Designing a nanobody against a Bacteroidota DUF4783 domain-containing protein

The target, a DUF4783 domain-containing protein from Bacteroidota, or possibly one domain of it: MKRFFLIAGLSLFLMSFTYFQDSGAIIEALKSTDVSKISSYFDDYVDLKIMEKDEVKNMGRNQAGVLLRSFFSENGVKAFEKISDRQLGNTMYVTGKLTGNNKNYNITLLLRAKDGKYQILTIRIS

The starting nanobody, numbered sequentially along the chain: EVQLVESGGGVVQPGGSLRLSCAASGFTLSSDILYWYRQAAGIERELIARIFRDGDTDYVDSVKGRFTISRDNSENTMYLQMNSLRAEDTGLYYCAKPNLDTVDIDDFDIWGQGTLVTVSS

Backbone model:
């Protein structure tokens, strides 16, 4: 009989966890400049544009991670600073600056919260 | 050049229906996220409906169940079907898309010019 009460109590506790829309974890991942951590927030497919290269829509998350890691490594990206954001329901548009060895880069992201978890849908670096 | 042109607004009675169109040029709308906004007089624009690249949609509570967003890729056009219209739905309706080429918060969206919907009792 105690097991049923524990299951019911745990279910009520889990219900109070739902509908979390905080994008802070992604901002912290960006600040860490750890591409493995950043790419763990990718949707299964992302739209990616890096510098003057053509945008690639619906890029698989693993390939997008490889390209982002190559960019960070080749340019010595060592810092991220958020400049602005705008929330539209369960999506968030984030802009910021990446600090590299020789120059700074603008970065924009489109994020979507689904099932209490933000994912990265789009990245543009310029 | 990316452009969005709304049409289909007009005058309807409460309980009536209207279908708005948003014709896109300079991009393929099936590869983008698209919005409908509305603006009542003296009020800030409000997002009311979205369609994502995968076809998923969402709505604000005030229109959910009454409005349906869709797109026709062969016509490069997005639609908003508005049913069971109410007086509070009166306003200027805009389609929009995210502007990913800027860091300026005032330029986050690319807008059409709007189409007027009047629901008169």
């Amino acid at each position: 009989m105690k097991r049923f009460f524990l299951i019911a109590g745990l279910s009520l506790f889990l219900m109070s966890f739902t509908y979390f829309q905080d994008s802070g974890a992604i901002i912290e991942a960006l600040k860490s400049t750890d591409v493995s951590k950043i790419s763990s927030y990718f949707d299964d497919y992302v739209d990616l544009k890096i510098m003057e290269k053509d945008e690639v829509k619906n890029m698989g998350r693993n390939q997008a991670g490889v390209l982002l890691r190559s960019f960070f490594s080749e340019n010595g990206v060592k810092a991220f600073e958020k400049i602005s954001d705008r929330q539209l329901g369960n999506t968030m548009y984030v802009t910021g600056k990446l600090t590299g060895n020789n120059k700074n880069y603008n970065i924009t992201l489109l994020l979507r919260a689904k099932d209490g978890k933000y994912q990265i849908l789009t990245i543009r670096i310029s | 050049e990316v452009q969005l042109v709304e049409s289909g607004g007009g005058v309807v009675q409460p309980g009536g229906s209207l279908r708005l169109s948003c014709a896109a040029s300079g991009f393929t709308l099936s590869s983008d996220i698209l919005y409908w906004y509305r603006q009542a007089a003296g009020i800030e624009r409000e997002l009311i409906a979205r369609i994502f690249r995968d076809g998923d949609t969402d709505y604000v509570d005030s229109v959910k169940g009454r409005f349906t967003i869709s797109r026709d890729n062969s016509e490069n056009t997005m639609y908003l079907q508005m049913n069971s219209l109410r007086a509070e739905d009166t306003g200027l309706y805009y389609c929009a898309k995210p502007n990913l080429d800027t860091v300026d918060i005032d330029d986050f969206d690319i807008w059409g010019q709007g189409t007027l919907v009047t629901v008169s009792s």

Every structure and binding outcome here is computed, and none is measured.

Trial 1. D32N and D101S remove two negative charges from the nanobody. Asp32 in CDR1 only grazes target Lys57, while Asp101 in CDR3 forms a salt bridge with target Arg124. Predicted affinity decreases, and the starting sequence remains the working design. The model cannot place the variant reliably, so its contacts are unknown, and neither change can be blamed individually.

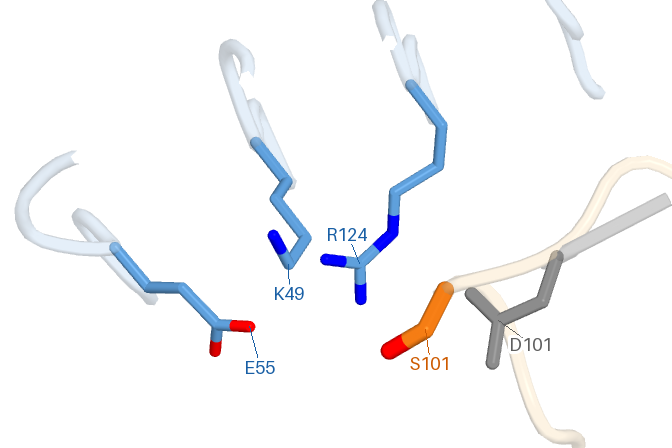
D101S beside target Lys49, Glu55 and Arg124, with the old side chain gray, the new one orange and target residues blue. Dashes in these pictures mark polar contacts in a single prediction; a bond that most other predictions lack is treated as absent in the text.

Trial 2. D54P puts proline in CDR2, where Asp54 makes only marginal contact with target Arg112. The variant ranks about level and is not kept. Pro54 has no consistent partner, and binder Ser31 stops resting against target Lys57. The aspartate seems to contribute little at this stage.

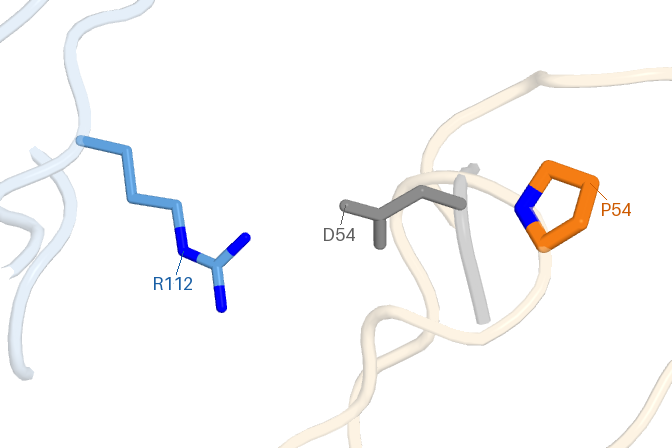
D54P with target Arg112.

Trial 3. D56N comes together with F108M. Asp56 in CDR2 forms salt bridges with target Arg112 and Lys114, and Phe108 in CDR3 lies against target Arg86, Tyr93 and Thr95. By the model, this variant is less likely to bind. No dependable arrangement of the complex emerges. Losing the negative charge, trading a flat ring for a flexible chain, or both could be responsible.

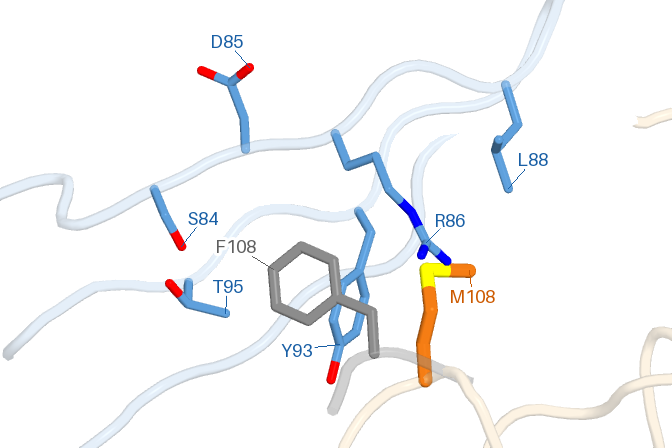
F108M, overlaid on the earlier design's pose, with target Ser84, Asp85, Arg86, Leu88, Tyr93 and Thr95.

Trial 4. S31D alters a CDR1 serine that sits against target Lys57 and makes a backbone hydrogen bond to it. The result is a predicted loss, with no well-defined binding position. Although an acid near lysine looks attractive, a backbone bond needs no side-chain charge, and this spot may prefer something small and neutral.

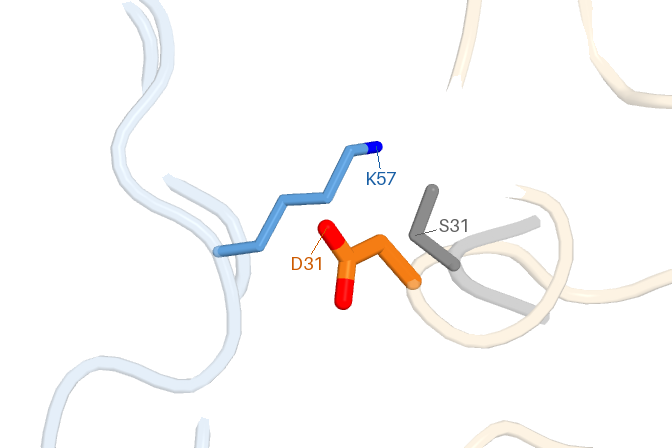
S31D with target Lys57.

Trial 5. F108V replaces the binder ring that contacts target Arg86, Tyr93 and Thr95. The variant ranks lower, and its placement on the target is uncertain. Valine is hydrophobic but short and branched, so the particular shape of phenylalanine probably matters here.

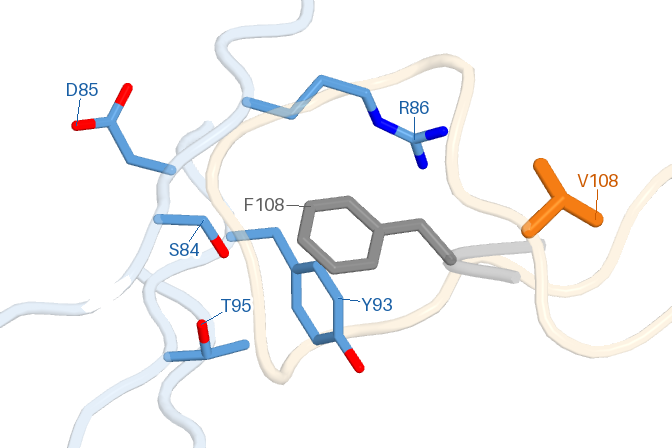
F108V, superimposed on the earlier design's pose, with target Ser84, Asp85, Arg86, Tyr93 and Thr95.

Trial 6. R53K is paired with V103T. Arg53 in CDR2 leans on target Asp47 and forms a salt bridge with it, while Val103 in CDR3 touches target Thr95 and Asn106. Predicted affinity is essentially unchanged, and neither change is adopted. Lys53 preserves the salt bridge, and Thr103 has the same neighbours as valine. Conserving charge at one position and shape at the other plausibly explains the tolerance.

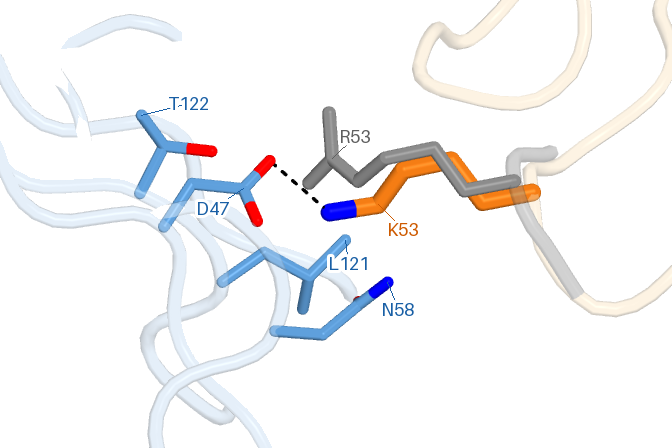
R53K with target Asp47, Asn58, Leu121 and Thr122.

Trial 7. R50W changes a CDR2 arginine that hydrogen-bonds to target Asn90, Thr91 and the backbone of Leu88. Predicted affinity increases greatly, and this becomes the working design. Trp50 lies against the target loop at Gly89 and Asn90 and still hydrogen-bonds to Asn90. New hydrogen bonds also join binder Tyr35 to target Thr91 and binder Asp58 to target Asn90. Glycine leaves the loop backbone exposed, which likely suits a broad, flat ring and lets neighbouring residues settle into place.

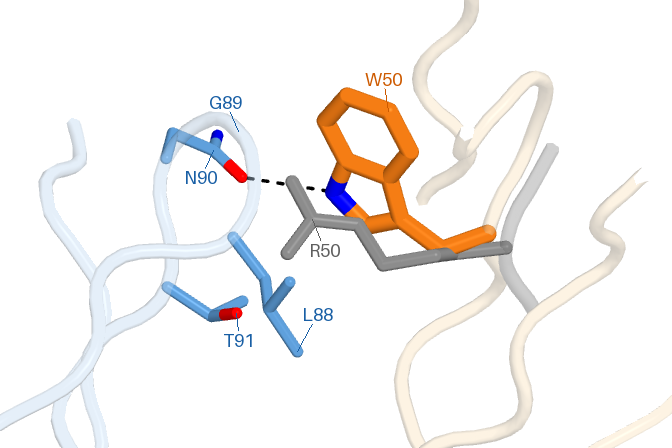
R50W with target Leu88, Gly89, Asn90 and Thr91.

Trial 8. L100W enlarges a CDR3 residue that now touches target Thr108, Thr122 and Arg124. The variant is a better predicted binder and is carried forward. Trp100 keeps those neighbours, reaches target Tyr93 and Leu110, and makes a backbone hydrogen bond to Arg124. Binder Tyr35 also engages target Tyr93, and binder Arg53 rests against target Asp47. Binder Asp32 escapes the like charge of Asp47, although it and binder Asp101 lose their salt bridges. Fuller coverage of the target's strands appears to outweigh those losses.

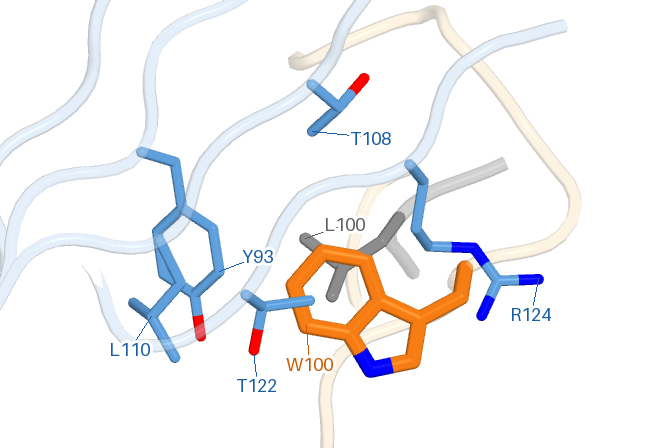
L100W with target Tyr93, Thr108, Leu110, Thr122 and Arg124.

Trial 9. W100P substitutes proline for the binder tryptophan spanning target Tyr93, Thr108, Leu110, Thr122 and Arg124. A large predicted loss follows. Pro100 merely brushes target Lys49, Glu55 and Arg124, and salt bridges gained by binder Asp32 and Asp54 do not make up the difference. Proline covers much less surface and restricts the backbone, so it probably both uncovers the strands and reshapes CDR3.

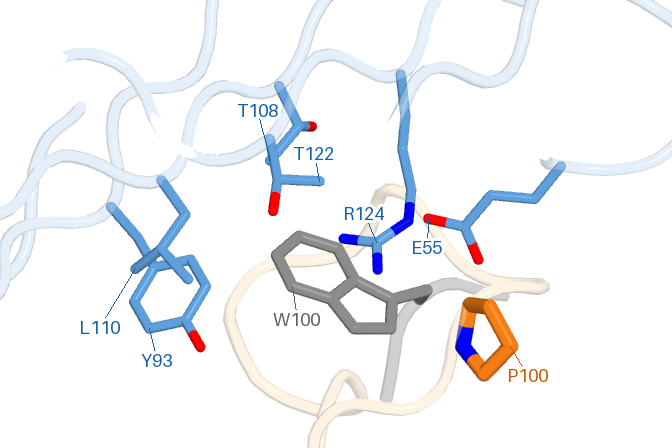
W100P with target Glu55, Tyr93, Thr108, Leu110, Thr122 and Arg124.

Trial 10. F108Y adds a hydroxyl to binder Phe108, which in the working design rests on target Tyr93 and Thr108. The variant ranks far lower. Tyr108 hydrogen-bonds to target Ser84 and contacts Arg86, Tyr93 and Thr95, leaving Thr108. These contacts do not readily explain so large a drop, though the hydroxyl may displace the ring or be costly to bury.

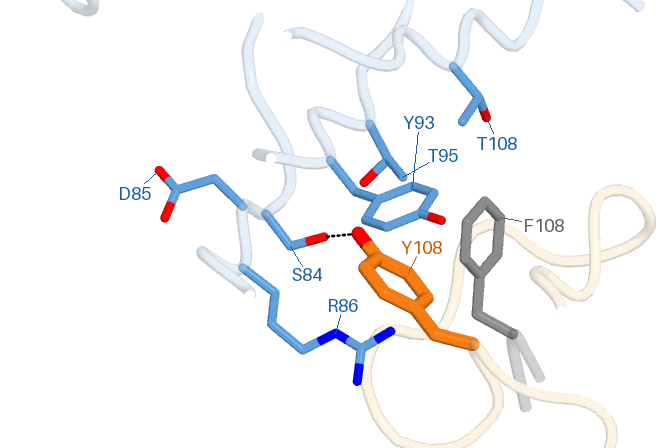
F108Y with target Ser84, Asp85, Arg86, Tyr93, Thr95 and Thr108.

Trial 11. W50K places lysine where the binder's tryptophan covers target Gly89 and Asn90. This is a poorer predicted binder. Lys50 hydrogen-bonds to target Asn90, Thr91 and the Leu88 backbone, much as arginine does, while the bonds from binder Tyr35 to Thr91 and binder Asp58 to Asn90 disappear. With both basic residues trailing tryptophan, the loop seems to favor a ring over a flexible, charged chain.

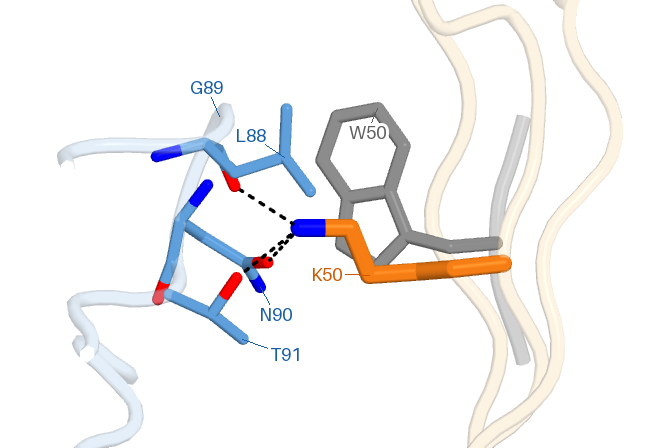
W50K with target Leu88, Gly89, Asn90 and Thr91.

Trial 12. P98L and I105T both fall in CDR3. Pro98 touches target Tyr93, and Ile105 lies along target Ser84, Asp85 and Arg86. Predicted affinity decreases sharply. Both new residues keep the same partners, but binder Tyr35 no longer rests on target Tyr93, binder Phe108 exchanges target Thr108 for Thr95, and binder Ser31 loses its backbone bond. A looser loop or a more polar position 105 could be the cause, and this trial alone cannot separate them.

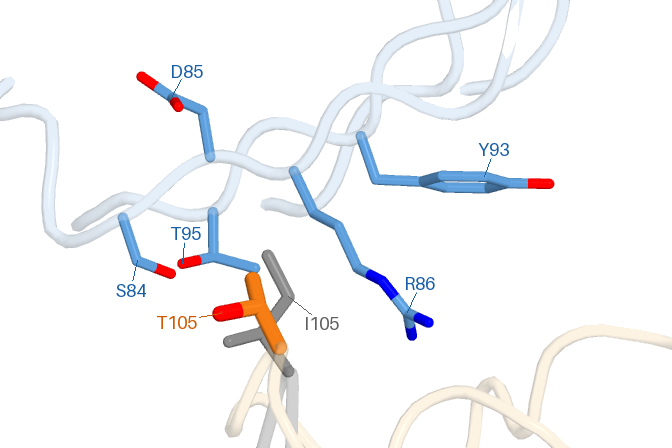
I105T with target Ser84, Asp85, Arg86, Tyr93 and Thr95.

Trial 13. S31K lengthens the binder residue that still touches target Lys57 and holds it through a backbone hydrogen bond. The model finds this variant much less likely to bind and gives no trustworthy complex. Repulsion between lysines may contribute, but aspartate also ranks below serine, so a need for a small, uncharged residue fits both results better.

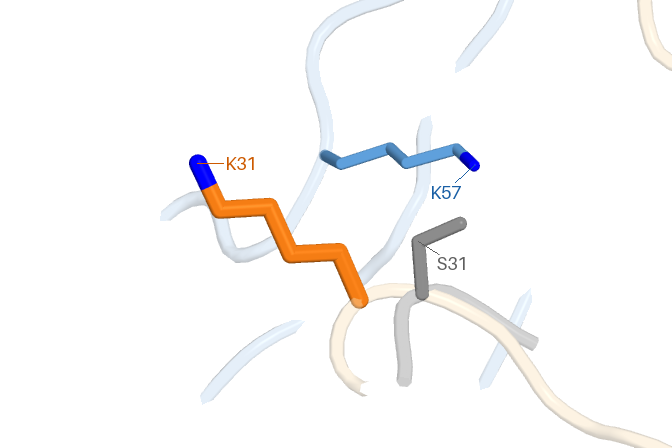
S31K with target Lys57.

Trial 14. P98L now appears alone, replacing the binder proline next to target Tyr93. The variant ranks lower. Leu98 reaches target Leu110 as well as Tyr93, yet binder Tyr35 loses both its hydrogen bond and its close fit to Tyr93. Proline may hold the loop in a shape that leaves room for Tyr35. The drop is smaller than in trial 12, suggesting that I105T adds a cost there.

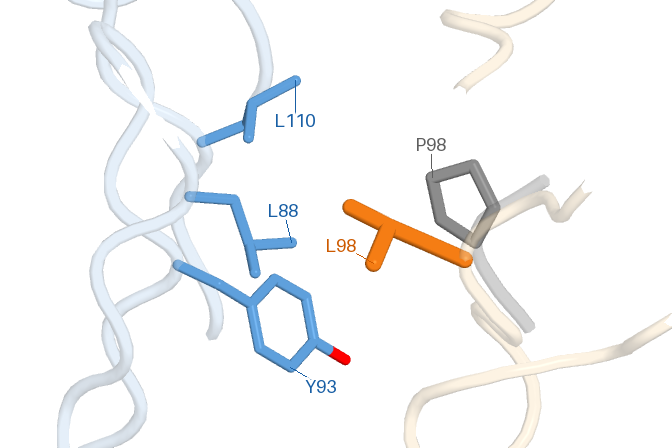
P98L with target Leu88, Tyr93 and Leu110.

Trial 15. F52S exchanges a CDR2 ring nestled among target Asn90, Thr91, Arg112 and Leu121 for a small polar group. The predicted loss is large, and the model settles on no reliable binding geometry. Serine presumably cannot fill the space against the target's leucine and the hydrocarbon stretch of its arginine.

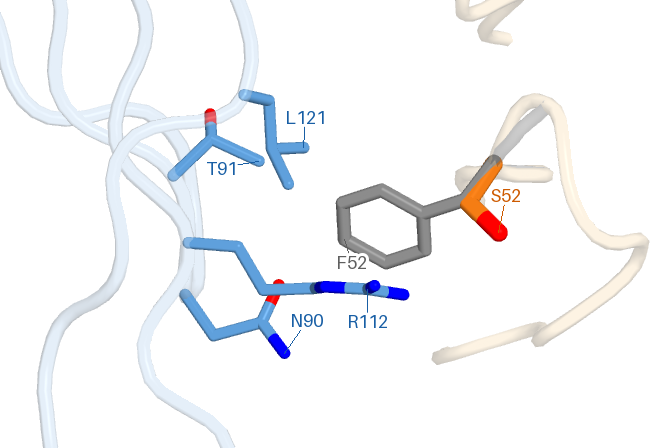
F52S, overlaid on the earlier design's pose, with target Asn90, Thr91, Arg112 and Leu121.

Trial 16. D58S shortens binder Asp58, a CDR2 residue hydrogen-bonded to target Asn90. Predicted affinity holds about steady, and the working design retains aspartate. Ser58 scarcely reaches Asn90, and binder Tyr35 loses its bond to target Thr91. Both bonds first appear with R50W, so their apparent dispensability suggests that the earlier gain owes more to the tryptophan itself.

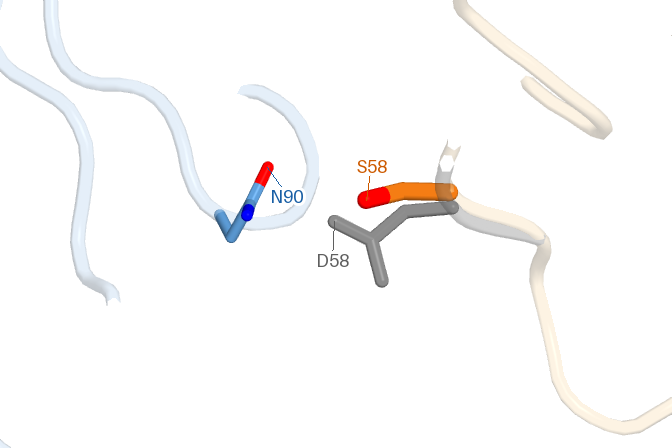
D58S with target Asn90.

Trial 17. W50R is combined with R53K. Binder Trp50 covers target Gly89 and Asn90, while binder Arg53 pairs with target Asp47 and hydrogen-bonds to the backbone of Tyr45. The result is a far poorer predicted binder. Arg50 resumes its original hydrogen bonds, Lys53 keeps the salt bridge without the Tyr45 bond, and binder Leu47 parts from target Leu88. Trials 7 and 11 point to removal of the tryptophan as the likelier cause, though R53K may contribute.

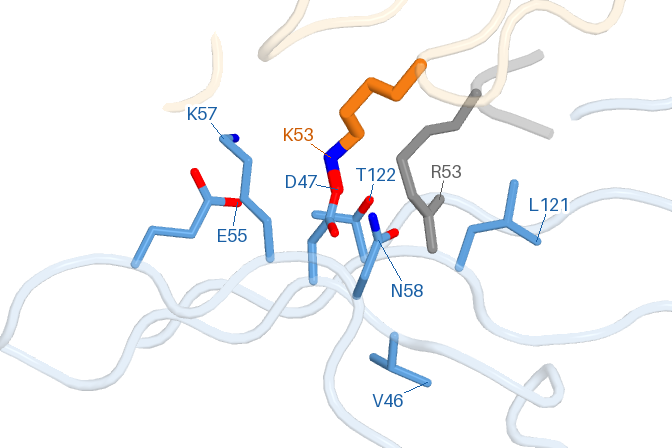
R53K with target Val46, Asp47, Glu55, Lys57, Asn58, Leu121 and Thr122.

Trial 18. R53K is combined with I105L. Binder Arg53 engages target Asp47 and the Tyr45 backbone, and binder Ile105 contacts target Ser84, Asp85 and Arg86. There is a predicted gain, and both changes enter the working design. Lys53 retains the salt bridge and hydrogen-bonds to target Asn58. Leu105 stays against Ser84 and Asp85 but trades Arg86 for target Tyr93 and Thr95. Leucine's different branching may fit these strands better, but neither change is tried alone, so the credit belongs to the pair.

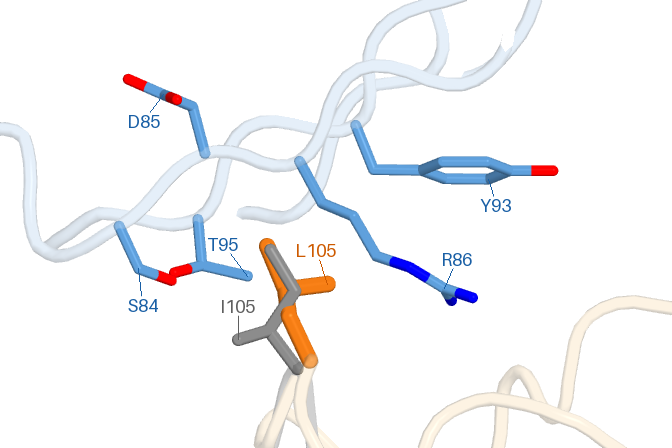
I105L with target Ser84, Asp85, Arg86, Tyr93 and Thr95.

The best design overall is that of trial 18, carrying R50W, R53K, L100W and I105L. It ranks far higher than the start, and its interface is predicted with confidence.

Its sequence: EVQLVESGGGVVQPGGSLRLSCAASGFTLSSDILYWYRQAAGIERELIAWIFKDGDTDYVDSVKGRFTISRDNSENTMYLQMNSLRAEDTGLYYCAKPNWDTVDLDDFDIWGQGTLVTVSS

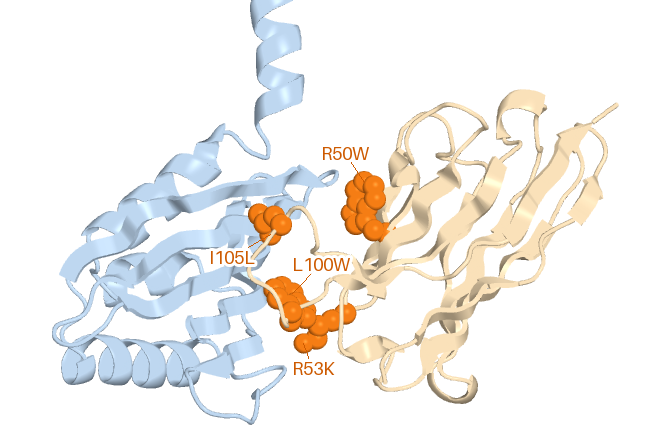
The whole final complex, with the target pale blue, the binder pale orange and side chains that differ from the start as orange spheres.

Against this target, the predictions favor a binder with well-fitted aromatic side chains. They prefer tryptophan at position 50 for the target's Gly89 and Asn90 loop, phenylalanine at 52 beside target Arg112 and Leu121, and tryptophan at 100 across the strands bearing Tyr93, Leu110 and Arg124. Around target Tyr93, the favored arrangement combines binder Tyr35, a compact Pro98, Phe108 and a hydrophobic residue at 105.

Polar contacts complete the modelled interface. Binder position 31 does best with small, neutral serine, and either arginine or lysine at 53 can pair with target Asp47. Binder Asp54 and Asp56 meet target Arg112, Asp56 also reaches Lys114, and binder Asp109 meets target Arg86, although no trial shows any of these acids to be individually essential.

The predictions disfavor either charge at binder position 31, basic chains at 50, serine at 52, leucine at 98, proline at 100 and every replacement tried for Phe108, even tyrosine. They also warn against giving up a close-fitting ring for extra hydrogen bonds or salt bridges.